# Side-chain swaps in a nanobody against a bacterial chemotaxis protein

The target is a bacterial chemotaxis protein: MTDENRKIWERISSYAEEALKDIDPQKTQVSVQLDALRPVMNEIAAEKGMSLEDVFILYMDLASEAAVEAEAKFQAEMGEEGQGFSGRANSL

The starting nanobody, numbered sequentially rather than by an antibody scheme: QLQLVESGGGLVQAGGSLRLSCTASGSDYNMGWFRQGPGKEREFVAVILWGDGSTYYVDSVKGRFTISRDNAKNTLYLQMNSLKSEDTAVYYCAAFYLFIPGKFYWGKGTRVTVSS

Co-folded model of the target and the binder:
């Protein structure tokens, strides 16, 4: 992940932590979650000359990259005897 | 523990079609497809959101790929039409919650090779 992309990912993630702190994502419609994040995503869209949809797609790409990086680091620390994928290992 | 099992990969000629499947052991997740081409990082392909079923695609596959889900079977599909050599990759099924830091569950992947 480039430094610019890491800043974008951290910006959205930090905003989401505060904006969604009182909700249960398993019990809350995804549209409600997206609406809560609209302010930060609109700011990035304006700054980068992107549509809101394109900012969401960029976030999906960045979040997956972060998850892959976290899994790779976990397996390197556990050695070759370690296990394959786990849901916890992909969490940040 | 959520388990994801992909299938449907293979060798196909350019212009051809494949349908990928991913069976999940659980429900109530946003689900999507990501791919990793030779010497490249894993990249977003398509997602179908839990609840309203909204879909989003990376521009390079719009109009060619269709993501869908059969909730009765807990199965995610990717219909891939008009395949190009650039679509050659290992395709990964993913299940996740939006905006929870890095909470992704991955399948082991299914290989798609598009020959010219």
């Amino acid at each position: 992940m480039t430094d610019e992309n890491r800043k974008i990912w951290e910006r959205i993630s930090s905003y989401a932590e505060e904006a969604l702190k009182d909700i249960d994502p398993q019990k809350t419609q995804v549209s409600v979650q997206l609406d809560a994040l609209r302010p930060v995503m609109n700011e990035i869209a304006a700054e980068k000359g992107m549509s809101l949809e394109d900012v969401f797609i960029l976030y999906m790409d960045l979040a997956s990259e972060a998850a892959v990086e976290a899994e790779a680091k976990f397996q390197a620390e556990m050695g070759e005897e370690g296990q394959g994928f786990s849901g916890r290992a992909n969490s940040l | 523990q959520l388990q994801l099992v992909e299938s449907g990969g293979g060798l196909v000629q350019a212009g051809g079609s494949l349908r990928l499947s991913c069976t999940a052991s659980g429900s109530d997740y946003n689900m999507g497809w990501f791919r990793q081409g030779p010497g490249k990082e894993r990249e977003f392909v398509a997602v179908i959101l839990w609840g309203d079923g909204s879909t989003y695609y990376v521009d390079s596959v719009k109009g060619r790929f269709t993501i869908s889900r059969d909730n009765a079977k807990n199965t995610l599909y990717l219909q891939m039409n008009s395949l190009k050599s650039e679509d050659t990759a290992v395709y990964y099924c993913a299940a996740f919650y939006l905006f929870i830091p890095g909470k992704f569950y991955w399948g082991k992947g299914t290989r798609v090779t598009v020959s010219s």

All structures and effects on binding described here are computed predictions, not laboratory measurements.

## 1. Positions 98 and 102

The starting nanobody is the first template, meaning the best design so far. This mutant has histidine in place of Leu98, which touches target Leu34 and Phe56, and alanine in place of Gly102, which has no steady contact. Computed binding goes down. The binder shifts, His98 moves to target Pro25, and Ala102 grazes target Ala63. A polar ring may suit leucine's hydrophobic site poorly.

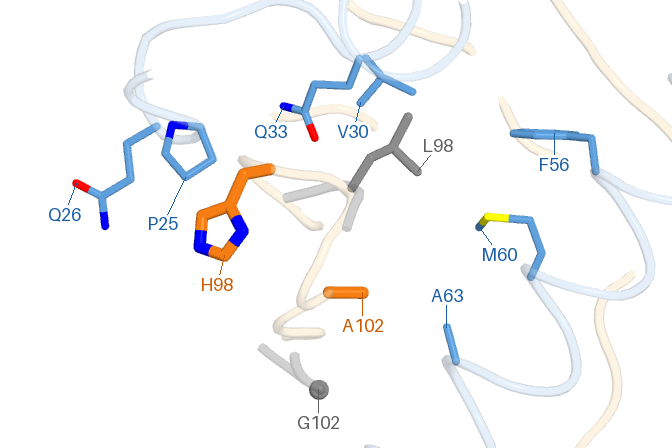
His98 and Ala102 (orange) over the old residues (gray), with target Pro25, Phe56 and Ala63 (blue). Dashes in these pictures mark polar contacts in a single prediction; the text counts only contacts that most of the models share.

## 2. Positions 56 and 98

Isoleucine goes in place of Tyr56, which lies against target Glu53 and Phe56, and aspartate in place of Leu98, beside target Leu34 and Phe56. The modelled interface deteriorates. Ile56 keeps tyrosine's partners and adds target Ile57, but the pose changes and Asp98 ends up at target Pro25. The cost of burying a charge is a plausible cause.

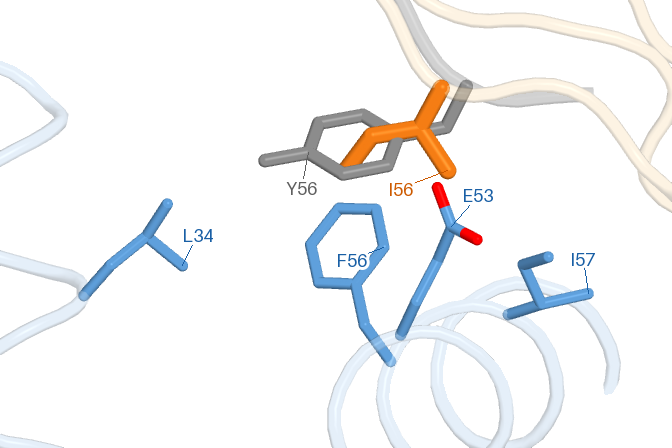
Isoleucine in place of Tyr56, with target Glu53, Phe56 and Ile57.

## 3. Positions 100 and 104

The swaps are arginine in place of Ile100, which touches target Pro25, and methionine in place of Phe104, which covers target Met60, Ala63, Ser64 and Ala67. The pair is predicted to be advantageous, and this mutant becomes the template. On the target, Arg100 keeps Pro25, adds Leu20, and hydrogen-bonds to Gln33 and the Ile23 backbone, while Met104 retains only Ala63. Arginine's reach and polar tip could explain the gain, although neither swap is tested alone.

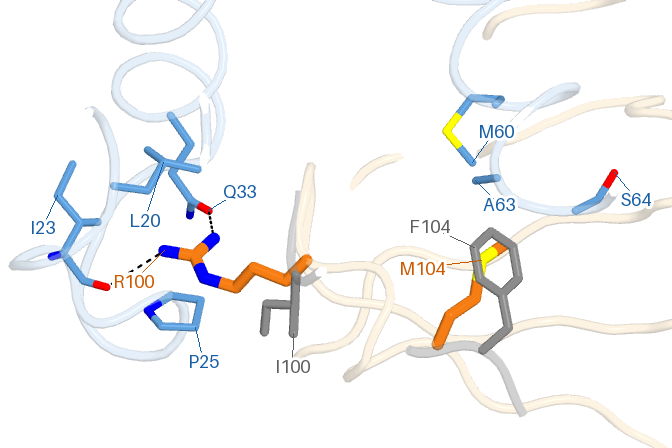
The swaps to Arg100 and Met104, with target Leu20, Ile23, Gln33 and Ala63.

## 4. Positions 99 and 100

This mutant carries isoleucine in place of Phe99 and methionine in place of Arg100. The phenylalanine contacts target Leu20, Leu34, Leu37, Met41, Phe56 and Tyr59; the arginine bonds to target Ile23 and Gln33. Computed binding goes down sharply. In a shifted pose, Ile99 finds several partners, including target Leu20, Ile23 and Leu37, but Met100 touches only target Pro25. The new packing apparently cannot offset the missing ring and arginine bonds.

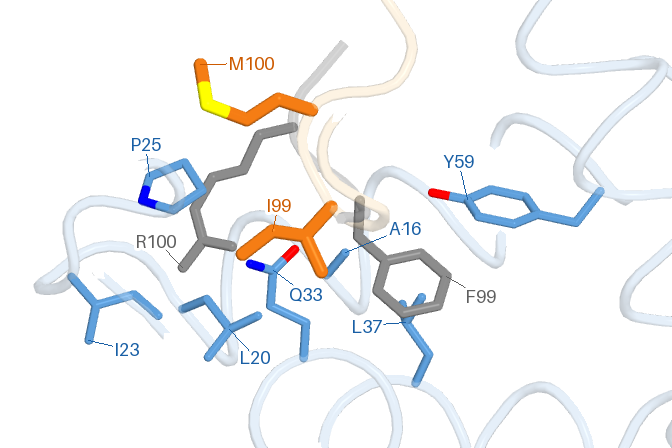
The swaps to Ile99 and Met100, with target Leu20, Pro25 and Leu37.

## 5. Positions 100 and 101

Tyrosine stands in place of Arg100, the partner of target Ile23 and Gln33, and methionine in place of Pro101, which rests on target Trp9. The mutant is inferior by the score. Met101 adds target Tyr59, Met60 and Ala63, whereas Tyr100 keeps only target Pro25. The lost hydrogen bonds may outweigh the extra packing.

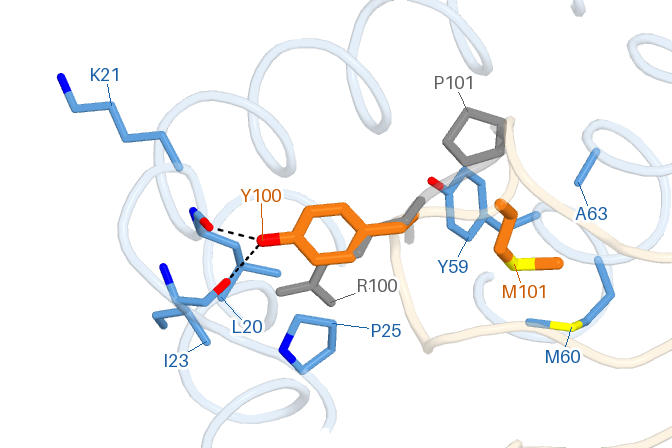
The swaps to Tyr100 and Met101, with target Pro25, Tyr59 and Met60.

## 6. Positions 28 and 100

Glycine in place of Asp28, which lacks a steady partner, accompanies serine in place of Arg100, which reaches target Leu20, Ile23, Pro25 and Gln33. The combination is predicted to be damaging. Gly28 brushes target Gln26, and Ser100 makes no lasting contact, probably because it is too short.

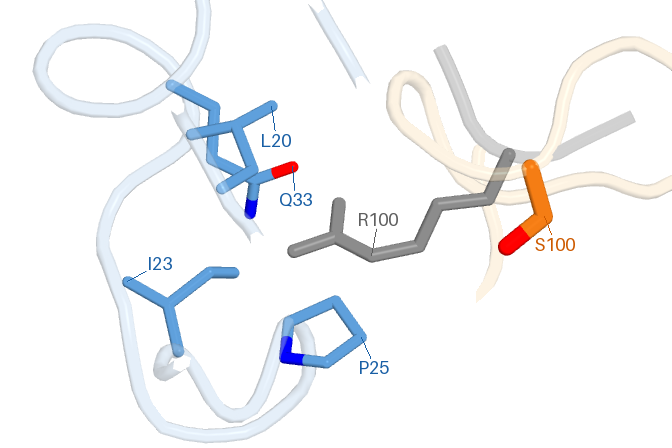
Serine in place of Arg100, with target Leu20, Ile23, Pro25 and Gln33.

## 7. Positions 97 and 104

Asparagine comes in place of Tyr97, which touches target Pro25 and hydrogen-bonds to target Gln26, and phenylalanine in place of Met104, beside target Ala63. The modelled interface deteriorates badly. Asn97 keeps its neighbours but not the bond, Phe104 regains target Ser64 and Ala67, and the binder moves. Since the starting design accommodates Phe104, suspicion falls on asparagine, without proof.

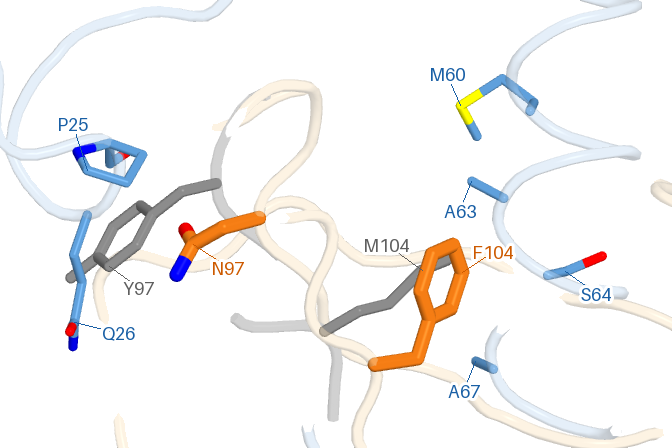
The swaps to Asn97 and Phe104, with target Gln26, Ala63 and Ala67.

## 8. Positions 50 and 101

Here phenylalanine is in place of Trp50, which skims target Val30, and leucine in place of Pro101, next to target Trp9. Computed binding goes down. Phe50 stays marginal and Leu101 adds target Tyr59 and Ala63, but binder Phe99 loses target Met41 and binder Arg100 loses target Leu20. Bulk at 101 may displace its loop neighbours.

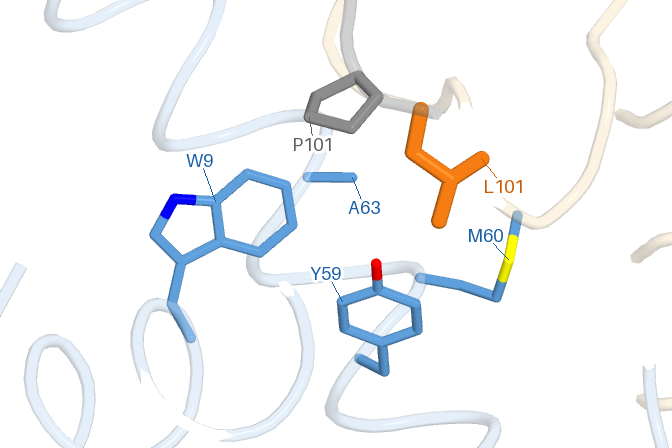
Leucine in place of Pro101, with target Trp9, Tyr59 and Ala63.

## 9. Positions 97 and 99

The mutant has phenylalanine in place of Tyr97, bonded to target Gln26, and tryptophan in place of Phe99, seated among target Leu20, Leu34, Leu37 and their neighbours. By the score it is far inferior. Phe97 lacks the hydrogen bond, Trp99 reaches only target Ala16 and Leu20, and binder Arg100 loses its bond to target Ile23. Tryptophan is probably too large for this pocket.

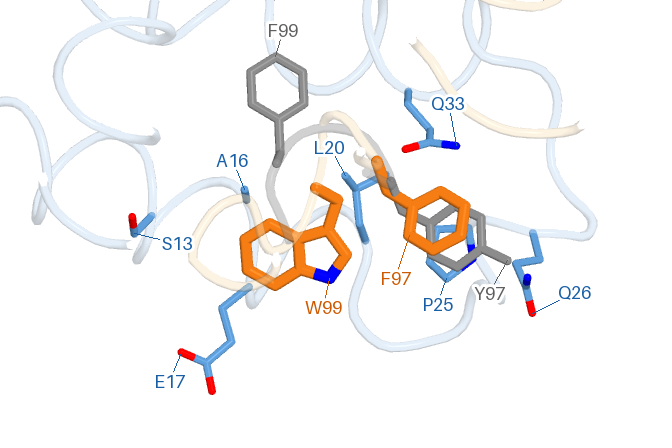
The swaps to Phe97 and Trp99, with target Ala16, Leu20 and Gln26.

## 10. Positions 99 and 101

Leucine goes in place of Phe99, in that same pocket, and alanine in place of Pro101, against target Trp9. The modelled interface improves, making this the new template. Leu99 nestles among target Ala16, Ala19, Leu20, Ile23, Gln33 and Leu37, and Ala101 meets target Tyr59. The backbones of binder Leu98 and Leu99 hydrogen-bond to target Tyr59 and Gln33 respectively, while binder Arg100 gives up its hydrogen bonds. Together, the smaller residues may let the loop settle closer.

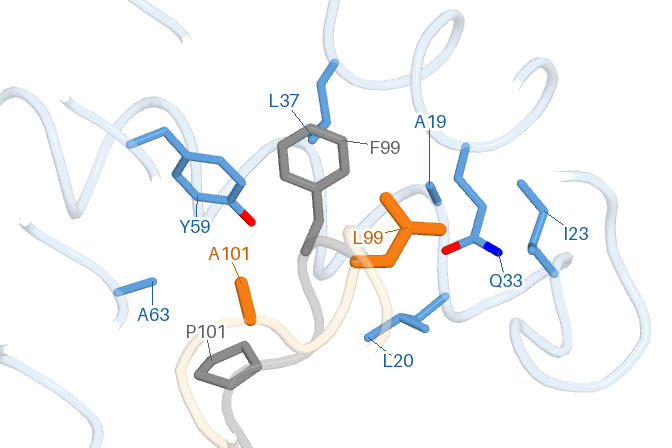
The swaps to Leu99 and Ala101, with target Leu20, Gln33, Leu37 and Tyr59.

## 11. Positions 98 and 101

The swaps are glutamine in place of Leu98, which contacts target Gln33, Leu34 and Phe56, and valine in place of Ala101, on target Tyr59. Computed binding goes down steeply. Val101 adds target Ala63, but the pose changes, Gln98 moves to target Pro25, and binder Leu99 leaves target Ala16, Ala19 and Leu20. Histidine and aspartate at 98 move likewise, suggesting that leucine anchors the loop.

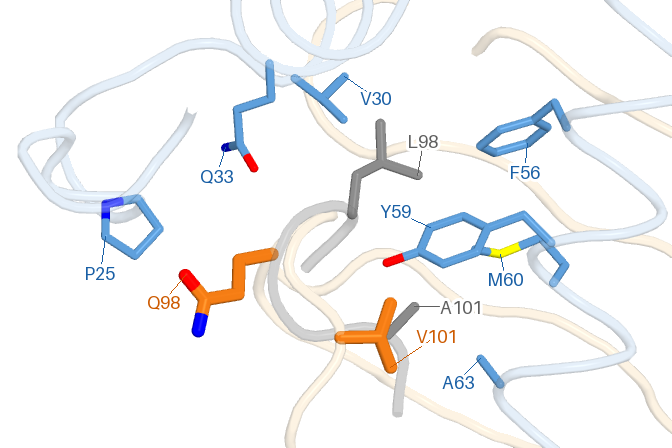
The swaps to Gln98 and Val101, with target Pro25, Phe56 and Tyr59.

## 12. Positions 28 and 103

Glycine in place of Asp28 is paired with aspartate in place of Lys103. Neither old residue steadily touches the target. The mutant is superior by the score and becomes the template. The new residues make no steady contact either, so contacts do not explain the gain.

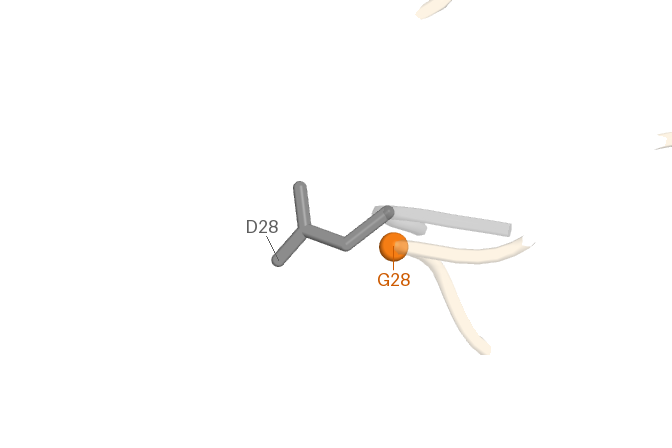
Glycine in place of Asp28, with no target residue near enough to draw.

## 13. Positions 100 and 102

Phenylalanine stands in place of Arg100, now resting on target Leu20, and alanine in place of Gly102, which grazes target Trp9, Ala63, Ala66 and Ala67. The pair is predicted to be severely damaging. Phe100 lies on target Pro25, Ala102 meets target Trp9, and binder Leu99 loses target Ala19. Either arginine's removal or crowding at 102 could be responsible.

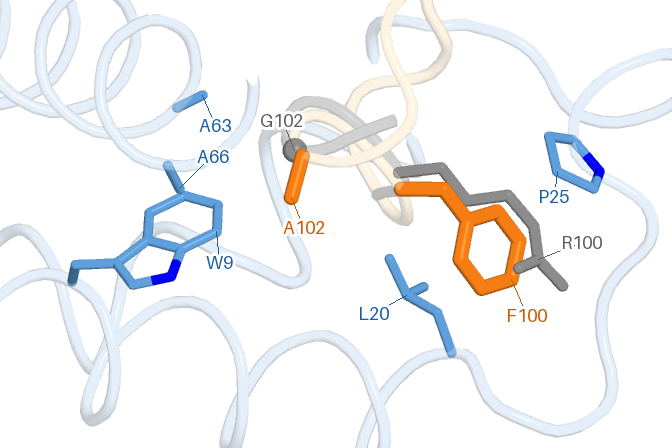
The swaps to Phe100 and Ala102, with target Trp9, Leu20 and Pro25.

## 14. Positions 100 and 101

This mutant puts serine in place of Arg100 and proline in place of Ala101, the partners of target Leu20 and Tyr59 respectively. The modelled interface deteriorates greatly. Ser100 scarcely reaches target Leu20, while Pro101 touches target Trp9, Tyr59 and Ala63. Serine probably sacrifices useful packing, and proline may constrain the loop.

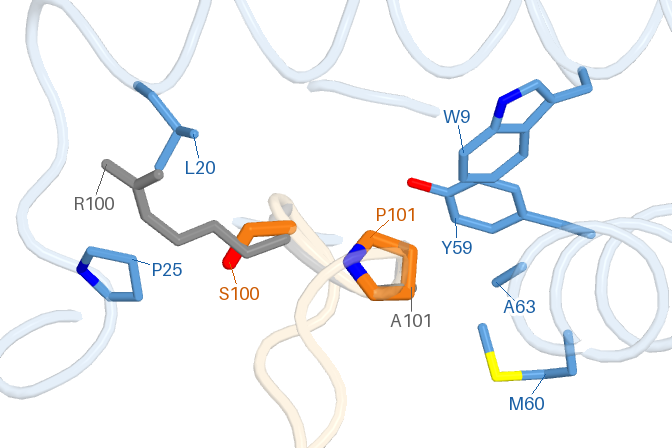
The swaps to Ser100 and Pro101, with target Trp9, Leu20 and Tyr59.

## 15. Positions 54 and 97

Glycine comes in place of Ser54, which has no steady contact, and aspartate in place of Tyr97, which now touches target Pro25 and Gln26 without a hydrogen bond. The swaps are predicted to be tolerated, with no clear gain, so the template stays. Asp97 and the backbone of binder Gly28 both hydrogen-bond to target Gln26, perhaps compensating for the lost ring.

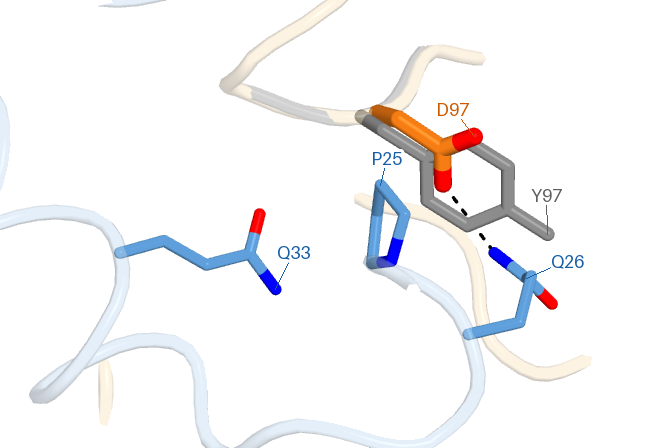
Aspartate in place of Tyr97, with target Pro25, Gln26 and Gln33.

## 16. Positions 52 and 99

Glutamate in place of Asp52, which has no regular partner, joins phenylalanine in place of Leu99, which spans the pocket from target Ala16 to Leu37. Computed binding goes down. Glu52 stays unengaged, and in a shifted pose Phe99 touches only target Ala16 and Leu20. The ring seems to fit this template less well than leucine.

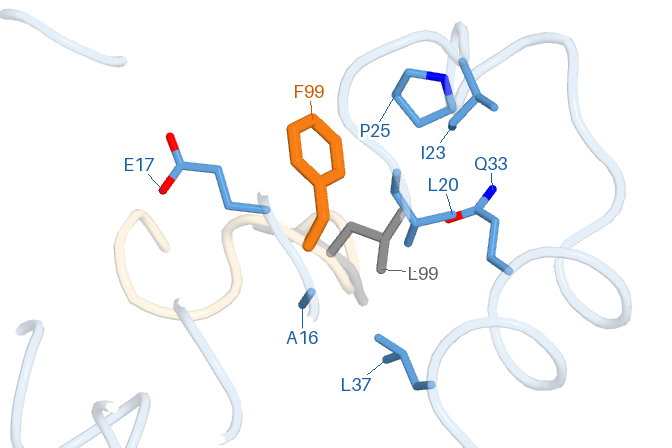
Phenylalanine in place of Leu99, with target Ala16, Leu20 and Leu37.

## 17. Positions 30 and 97

Serine goes in place of Asn30, which brushes target Val30, and aspartate in place of Tyr97, against target Pro25 and Gln26. Computed binding is essentially unchanged, and the template is kept. Asp97 and the binder's Gly28 backbone again bond to target Gln26, consistent with an even trade of packing for polar contacts.

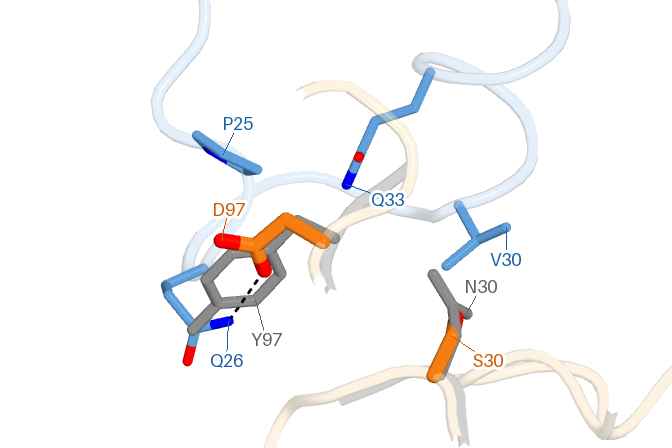
The swaps to Ser30 and Asp97, with target Pro25, Gln26 and Val30.

## 18. Positions 96 and 100

The mutant has histidine in place of Phe96, which lies on target Met60, and asparagine in place of Arg100, on target Leu20. It is far inferior by the score. No reliable arrangement of the complex emerges, so new contacts cannot be assigned. Weakening two packing sites at once is a possible cause.

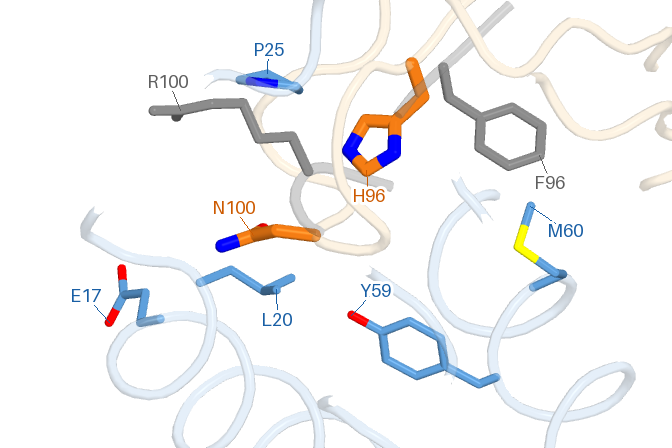
The swaps to His96 and Asn100, with target Leu20 and Met60.

## What the predictions favor

The best design is mutant 12, with computed binding far above the start: QLQLVESGGGLVQAGGSLRLSCTASGSGYNMGWFRQGPGKEREFVAVILWGDGSTYYVDSVKGRFTISRDNAKNTLYLQMNSLKSEDTAVYYCAAFYLLRAGDMYWGKGTRVTVSS

It carries Gly28, Leu99, Arg100, Ala101, Asp103 and Met104.

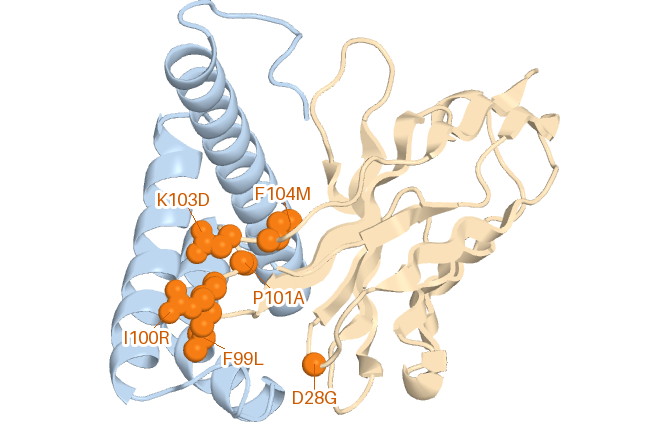
The final complex, with the target pale blue, the binder pale orange and the changed side chains as orange spheres.

The predictions favor a compact hydrophobic loop set against the target's helices. Binder Leu98 covers target Leu34 and Phe56, binder Leu99 fills the pocket around target Leu20 and Leu37, and binder Arg100 also rests on Leu20. Small residues are preferred at 101 and 102, while 97 accepts tyrosine or a hydrogen-bonding aspartate.

Around the loop, binder Phe34, Phe44 and Phe96 surround target Met60, and binder Met104 and Trp106 cover target Ala63, Ser64 and Ala67. Binder Tyr56 lies against target Phe56, and binder Lys62 forms a salt bridge with target Glu53. Most of these supporting residues are never varied.

Because the swaps come in pairs, preferences at single positions remain inferences. The predictions argue against polar residues at 98, aromatic rings in place of Leu99, replacing Arg100, and added bulk at 101 or 102, even when that bulk brings more contacts.